# Sequence changes in a minibinder against a cytochrome b5 domain protein

The target was a cytochrome b5 heme-binding domain-containing protein from Sordariomycetes.

Target sequence (possibly a single domain): MTARPSVTATDEPRSIDRFTPDSRVSPRAVHVFTHSSTMSNQYSVADVAKHKDESNGMWIIVDSGVYDITNFLDEHPGGPKILKRMAGKDSSKQFWKYHNEKVLEKYGDKLKVGTVKEQAKL

Starting binder sequence: MKISRKELIEEYGKYVERYLKYDEEELINDLAWNVYFEMEENGNDDEEDKEEIVEELKEKVRELKKSQ

Structure prediction before any mutation:
């Protein structure tokens, strides 16, 4: 009768760095600075919910995309009010009720700050 | 809050001149979004009333075009 305790030790050495590691060391001294390099960021629904007014930034979710609409309020063809109401929220259903993909094509790349990491349920 | 048909038309009628800058269909759809949302928040889910208000905003666009 063999008692088999589960083996929790990770005895296998990870195959770390027996090979030539990546040797790219490239100091970037040039800094143009800007505040807008967040296209690959992932945000939770809770993160987006914090962005519900102008002082925190106004963000909305459309499908998986997160969009900063703070500076778009005055450029929204129908005015700012509905966007202020949607700030911090998932507006996917309402967005697609009144818009099509051309609206995202026209404005989305400029406004997009990342994606939602918590998908709606399947 | 009670928001009347007259108040909605007056509020969103301010934006109809934007047809000069934006695609007219997009403009009207955005205005409809605002109108419908406010009506539903105030307990008015009457589709006929919603459509009449939006049609009046469309008529304002047509009137502005004629006054050019």
């Amino acid at each position: 009768m063999t008692a088999r305790p589960s083996v929790t030790a990770t005895d296998e050495p990870r195959s770390i760095d027996r090979f030539t590691p990546d040797s790219r060391v490239s100091p970037r001294a040039v800094h143009v600075f800007t505040h807008s390099s967040t296209m690959s960021n992932q945000y939770s629904v809770a993160d987006v919910a914090k962005h519900k007014d102008e002082s925190n930034g106004m963000w909305i979710i459309v499908d998986s995309g997160v969009y900063d609409i703070t500076n778009f309020l005055d450029e929204h063809p129908g005015g700012p009010k509905i966007l202020k109401r949607m700030a911090g929220k998932d507006s996917s259903k309402q967005f697609w009720k009144y818009h099509n993909e051309k609206v995202l094509e026209k404005y989305g790349d400029k406004l997009k700050v990342g994606t939602v990491k918590e998908q709606a349920k399947l | 809050m009670k928001i009347s048909r007259k108040e909605l038309i007056e509020e969103y009628g301010k934006y109809v001149e934007r047809y000069l800058k934006y695609d007219e269909e997009e403009l009207i759809n955005d205005l409809a979004w605002n109108v419908y949302f406010e009506m539903e928040e105030n307990g008015n889910d009457d589709e006929e009333d919603k459509e009449e208000i939006v049609e009046e905003l469309k008529e304002k666009v047509r009137e502005l075009k004629k006054s050019q």

All complexes of binder and target were modeled, so both the structures and the binding outcomes are predictions, not measurements.

## 1. Binder position 29

Changing asparagine 29 to glycine was predicted to weaken binding. In the binder's second helix, Asn29 had only grazed target Tyr98, yet the mutant could not be placed on the target with confidence. So marginal a contact did not explain the result. The starting design remained the current lead.

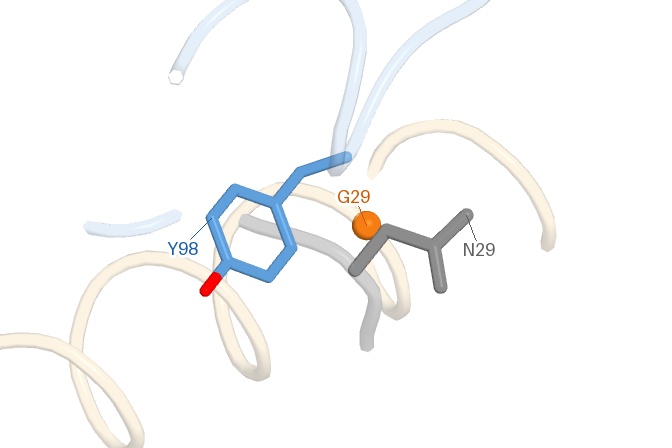
Asparagine 29 to glycine beside target Tyr98, with the old side chain in gray, the new residue in orange and the target in blue. Throughout, dashed lines are the polar contacts of just the one model drawn; the text goes by what most predictions agree on, which may be fewer bonds.

## 2. Binder positions 19 and 45

The mutant combining tyrosine 19 to phenylalanine with aspartate 45 to alanine ranked worse than the current lead. Neither Tyr19, in the binder's first helix, nor Asp45, in a binder loop, had made a steady contact with the target. The mutant had no reliable pose, and the contacts offered no reason why.

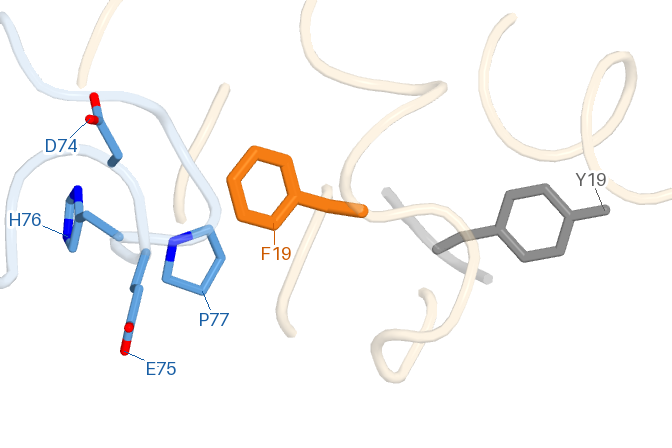
Tyrosine 19 to phenylalanine, overlaid on the earlier design's pose, near target Asp74, Glu75, His76 and Pro77.

## 3. Binder positions 22 and 33

With tyrosine 22 changed to leucine and tryptophan 33 to serine, predicted affinity fell sharply. Binder loop residue Tyr22 had rested on target Glu75 and Pro77 and hydrogen-bonded to the Glu75 backbone. Trp33, in the second helix, had packed against target His76, Ile82, Met86, Gln94, Tyr98 and His99, with a hydrogen bond to Gln94.

No confident complex emerged. Serine probably could not fill the space of a large aromatic ring, although the two changes were not tested separately.

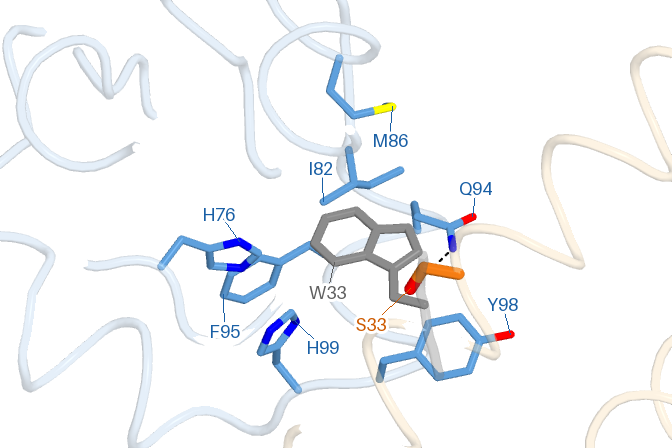
Tryptophan 33 to serine among target residues including His76, Ile82, Met86, Gln94 and Tyr98.

## 4. Binder positions 37 and 38

Changing phenylalanine 37 to tryptophan and glutamate 38 to phenylalanine was predicted to destabilize the complex greatly. On the binder's second helix, Phe37 had lain against target Ile82, Arg85 and Met86, while Glu38 had formed a salt bridge with target Lys81. The mutant's placement was uncertain. Crowding by the larger ring, loss of the charge pair, or both could have been responsible.

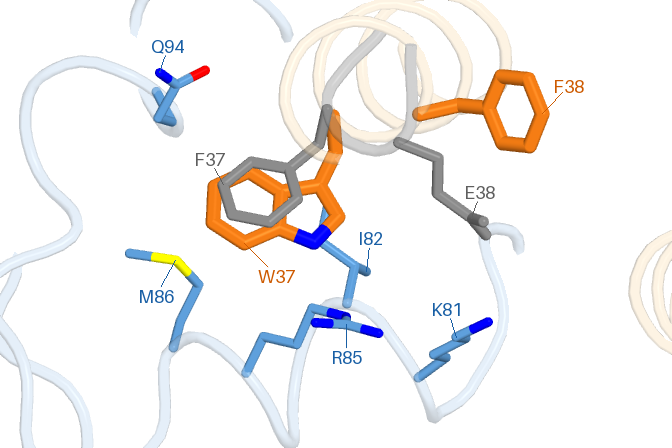
Phenylalanine 37 to tryptophan and glutamate 38 to phenylalanine, near target Lys81, Ile82, Arg85 and Met86.

## 5. Binder positions 33 and 34

The mutant carrying tryptophan 33 to phenylalanine and asparagine 34 to phenylalanine was expected to be a much weaker binder. Binder Asn34 had hydrogen-bonded to the target backbone at Gly78 and Ile82, next to the broad contact made by binder Trp33. Phenylalanine side chains could replace neither these bonds nor the one from Trp33 to target Gln94, and a ring at position 34 may have been too bulky. With no dependable pose and two changes at once, the cause stayed open.

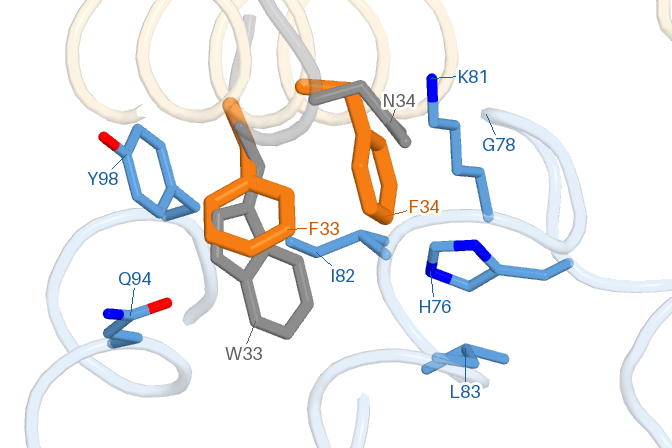
Tryptophan 33 and asparagine 34 each changed to phenylalanine, overlaid on the earlier pose, near target His76, Gly78, Ile82, Gln94 and Tyr98.

## 6. Binder positions 31 and 37

Leucine 31 to alanine, together with phenylalanine 37 to tryptophan, ranked far worse. Leu31, in the binder's second helix, had touched target Gly78, and the mutant had no trustworthy placement. Both mutants containing Trp37 had now fared poorly, suggesting limited room near target Ile82 and Arg85, although each also carried another change.

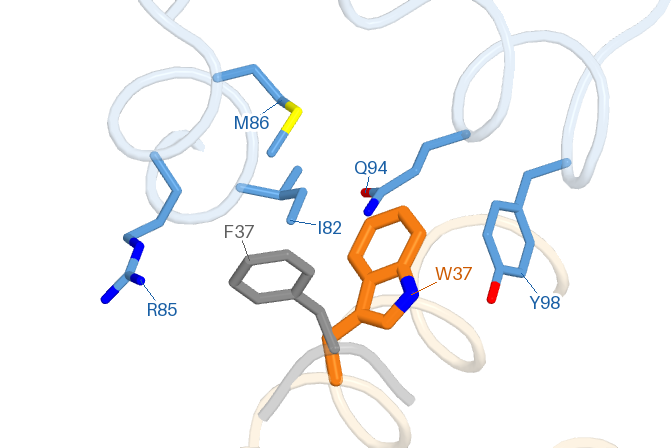
Phenylalanine 37 to tryptophan, overlaid on the earlier pose, near target Ile82, Arg85, Met86, Gln94 and Tyr98.

## 7. Binder position 19

On its own, tyrosine 19 to phenylalanine was predicted to weaken binding greatly. The change removed only a hydroxyl group from a binder residue with no steady target contact, yet the pose became uncertain. The starting contacts did not account for this, or for the milder decline in mutant 2, which also carried Ala45.

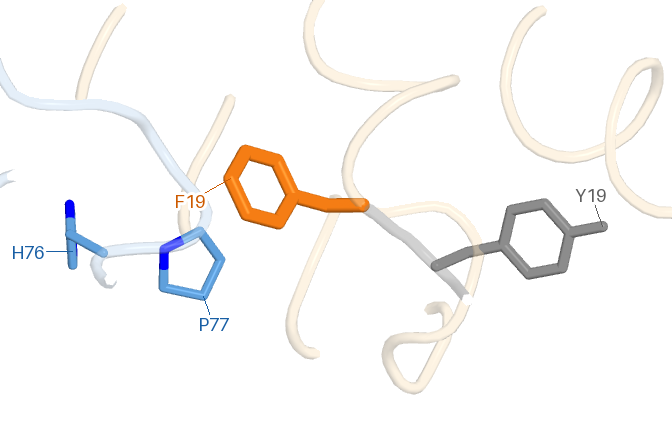
Tyrosine 19 to phenylalanine beside target His76 and Pro77.

## 8. Binder positions 30 and 36

Predicted affinity rose when aspartate 30 was changed to serine and tyrosine 36 to glutamate. Both lay in the binder's second helix. Asp30 had hydrogen-bonded to target His76 and His99 and packed along the loop from His76 to Gly78; Ser30 gave up those bonds but still met His76 and Pro77. Glu36 preserved the packing of Tyr36 against target Tyr98 and added a hydrogen bond to it.

Elsewhere, binder Tyr19 gained a hydrogen bond to the target Asp74 backbone and contact with Pro77, and binder Glu26 hydrogen-bonded to target Tyr107. Binder Arg18 lost its bond to the target His76 backbone. The smaller side chains may have let the binder settle differently, but neither change could be credited alone. This mutant became the current lead.

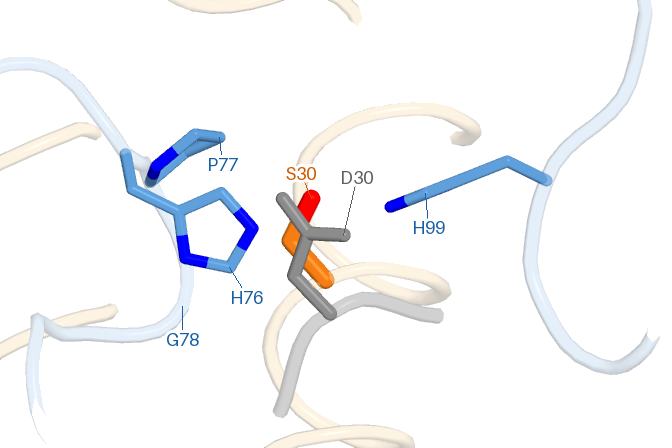
Aspartate 30 to serine near target His76, Pro77, Gly78 and His99.

## 9. Binder position 3

Isoleucine 3 to methionine ranked far worse than the current lead. This binder loop position made no steady target contact with either side chain. Binder Asn29 and Lys50 gained contacts with target Tyr98, and binder Asn34 lost one with target Gly79, but these shifts did not explain so large a decline.

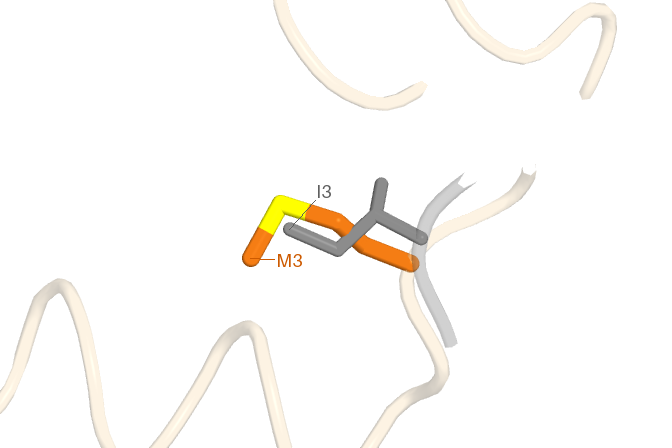
Isoleucine 3 to methionine, with no target residue close enough to be drawn.

## 10. Binder position 34

Changing asparagine 34 to glycine was predicted to strengthen binding. In the current lead, Asn34 had packed against target Gly78, Gly79, Lys81 and Ile82 and hydrogen-bonded to the Ile82 backbone. Gly34 only brushed Gly78 and Ile82. Binder Tyr15 also lost contact with target Pro80, as did binder Leu31 with target Gly78.

The gain therefore did not come from added contacts. One possibility was that a side chain here crowded the target loop, at a cost that outweighed its interactions. Gly34 was carried forward.

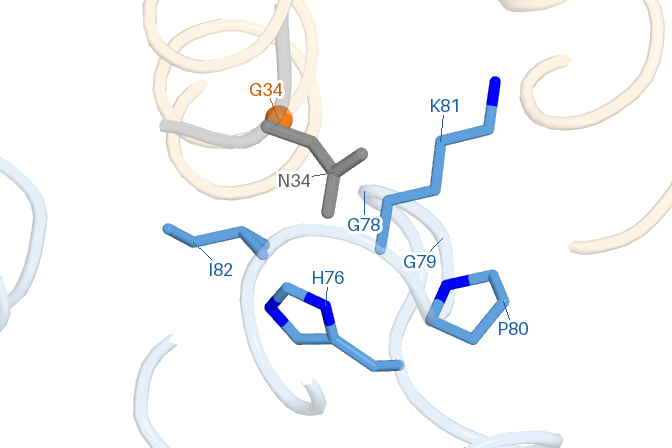
Asparagine 34 to glycine beside target His76 and the stretch from Gly78 to Ile82.

## 11. Binder positions 11 and 19

The mutant with glutamate 11 to aspartate and tyrosine 19 to histidine was expected to be a much weaker binder. In the first helix, Glu11 had formed a salt bridge with target Lys81, which the shorter Asp11 apparently could not reach. His19 retained the hydrogen bond to the target Asp74 backbone and the packing against Glu75 and Pro77, but no longer packed against Asp74 or His76.

Binder Glu25 also lost its salt bridge with target Lys102, while binder Tyr15 regained contact with target Pro80. Shorter reach at either changed position could have contributed, and neither change was kept.

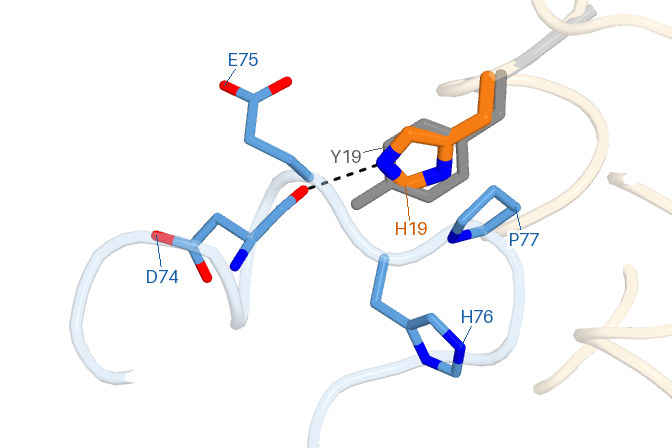
Tyrosine 19 to histidine beside target Asp74, Glu75, His76 and Pro77.

## 12. Binder positions 15 and 26

Predicted affinity fell steeply with tyrosine 15 to lysine and glutamate 26 to glutamine. The ring of Tyr15, in the binder's first helix, had covered target Gly78 and Gly79, whereas Lys15 scarcely reached that loop. In the second helix, Glu26 had formed a salt bridge with target Lys106 and a hydrogen bond with Tyr107; neutral Gln26 only rested on target Val103.

Salt bridges from binder Glu11 and Glu25 also disappeared, although binder Trp33 gained contact with target His76. Losing a flat ring over the glycines and losing a negative charge were both plausible causes. The current lead was retained.

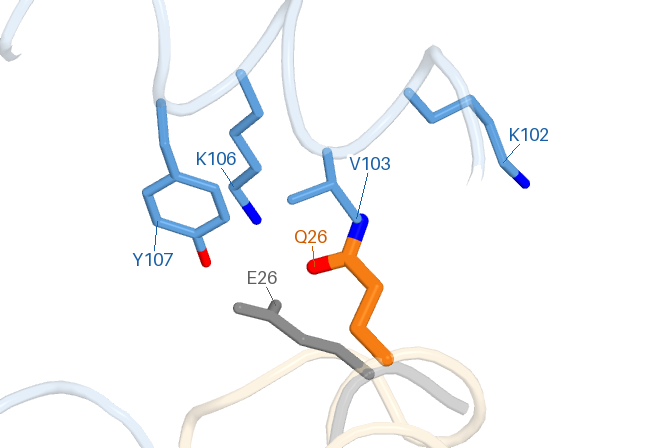
Glutamate 26 to glutamine near target Lys102, Val103, Lys106 and Tyr107.

## 13. Binder positions 1 and 29

Changing methionine 1 to serine and asparagine 29 to glycine was predicted to stabilize the complex. The binder's first residue had no steady target contact before or after. Asn29 had hydrogen-bonded to the target Tyr98 backbone, while Gly29 only skimmed Tyr98 and His99. Binder Glu26 gained packing against target Val103, binder Tyr19 lost packing against target Asp74, and binder Glu25 lost its salt bridge with target Lys102.

Gly29 had ranked worse in mutant 1, so either the intervening changes altered its effect or Ser1 contributed. The contacts did not settle which. This mutant became the current lead.

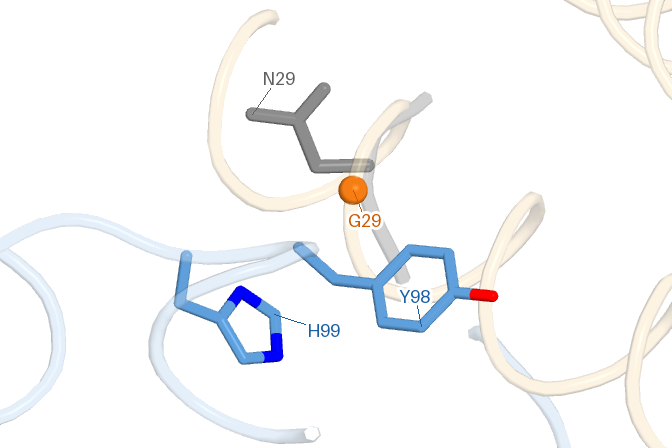
Asparagine 29 to glycine beside target Tyr98 and His99.

## 14. Binder position 36

Glutamate 36 to aspartate ranked worse and was not kept. Binder Asp36 still packed against and hydrogen-bonded to target Tyr98, but lacked the salt bridge that Glu36 made with target Lys97 in the current lead. Because the charge was unchanged, the extra length of glutamate probably let it engage both residues.

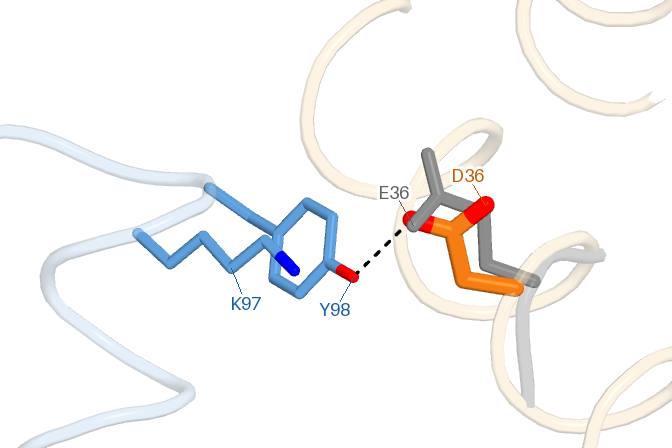
Glutamate 36 to aspartate beside target Lys97 and Tyr98.

## 15. Binder position 34

Changing glycine 34 to proline was predicted to weaken binding. Pro34 packed against target Gly78 and Ile82, which glycine had hardly touched, and binder Tyr15 and Trp33 gained contacts with target Pro77 and Met86, respectively. However, binder Leu27 lost contact with target Pro77, and binder Phe37 with target Lys81. Proline may have restored the crowding or strained the second helix, since it lacks a backbone amide hydrogen. Gly34 stayed in the current lead.

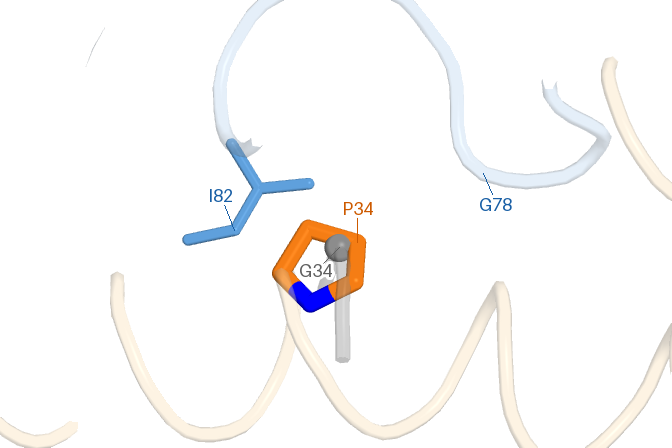
Glycine 34 to proline beside target Gly78 and Ile82.

## 16. Binder position 30

Serine 30 to leucine was predicted to destabilize the complex severely. Binder Ser30 had fitted against target His76 and Pro77, and the mutant could not be positioned reliably. The branched, nonpolar leucine was probably too large for the space beside this loop, and it was not carried forward.

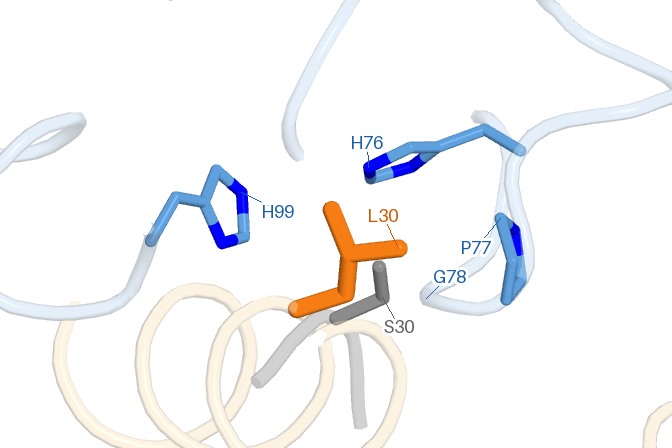
Serine 30 to leucine near target His76, Pro77, Gly78 and His99.

## Final design and the target's preferences

Mutant 13 was the best design overall, ranking far better than the start with a confidently modeled interface. It differed from the starting binder by Ser1, Gly29, Ser30, Gly34 and Glu36.

Final binder sequence: SKISRKELIEEYGKYVERYLKYDEEELIGSLAWGVEFEMEENGNDDEEDKEEIVEELKEKVRELKKSQ

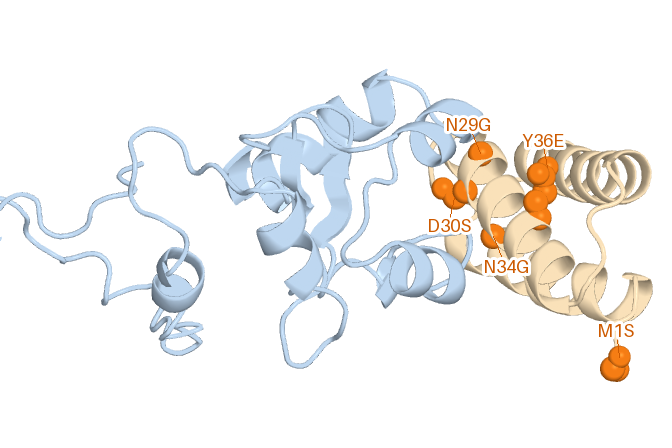
The final complex, with the target in pale blue, the binder in pale orange and the side chains that differ from the start as orange spheres.

The predictions favored an aromatic center on the binder's second helix, with Trp33 against target Ile82, Gln94, Phe95, Tyr98 and His99, and Phe37 against Lys81, Ile82 and Arg85. Binder Tyr15, Tyr19, Tyr22 and Leu27 covered the target stretch from Asp74 to Gly79, with Tyr19 and Tyr22 hydrogen-bonding to its backbone. Around these, long acidic side chains met the target's positive charges: binder Glu11 and Glu38 paired with Lys81, Glu26 with Lys106, Glu36 with Lys97 and Glu41 with Arg85.

Facing the target loop, the predictions favored small residues, serine at binder position 30 and glycine at 34, even at the cost of hydrogen bonds. Gly29 was favored only in combination with other changes. Single changes argued against Met3, Phe19, Leu30, Pro34 and Asp36 in the binder. Paired changes gave less certain grounds for avoiding a smaller residue at 33, a larger ring at 37, or replacement of the other tested interface tyrosines and glutamates.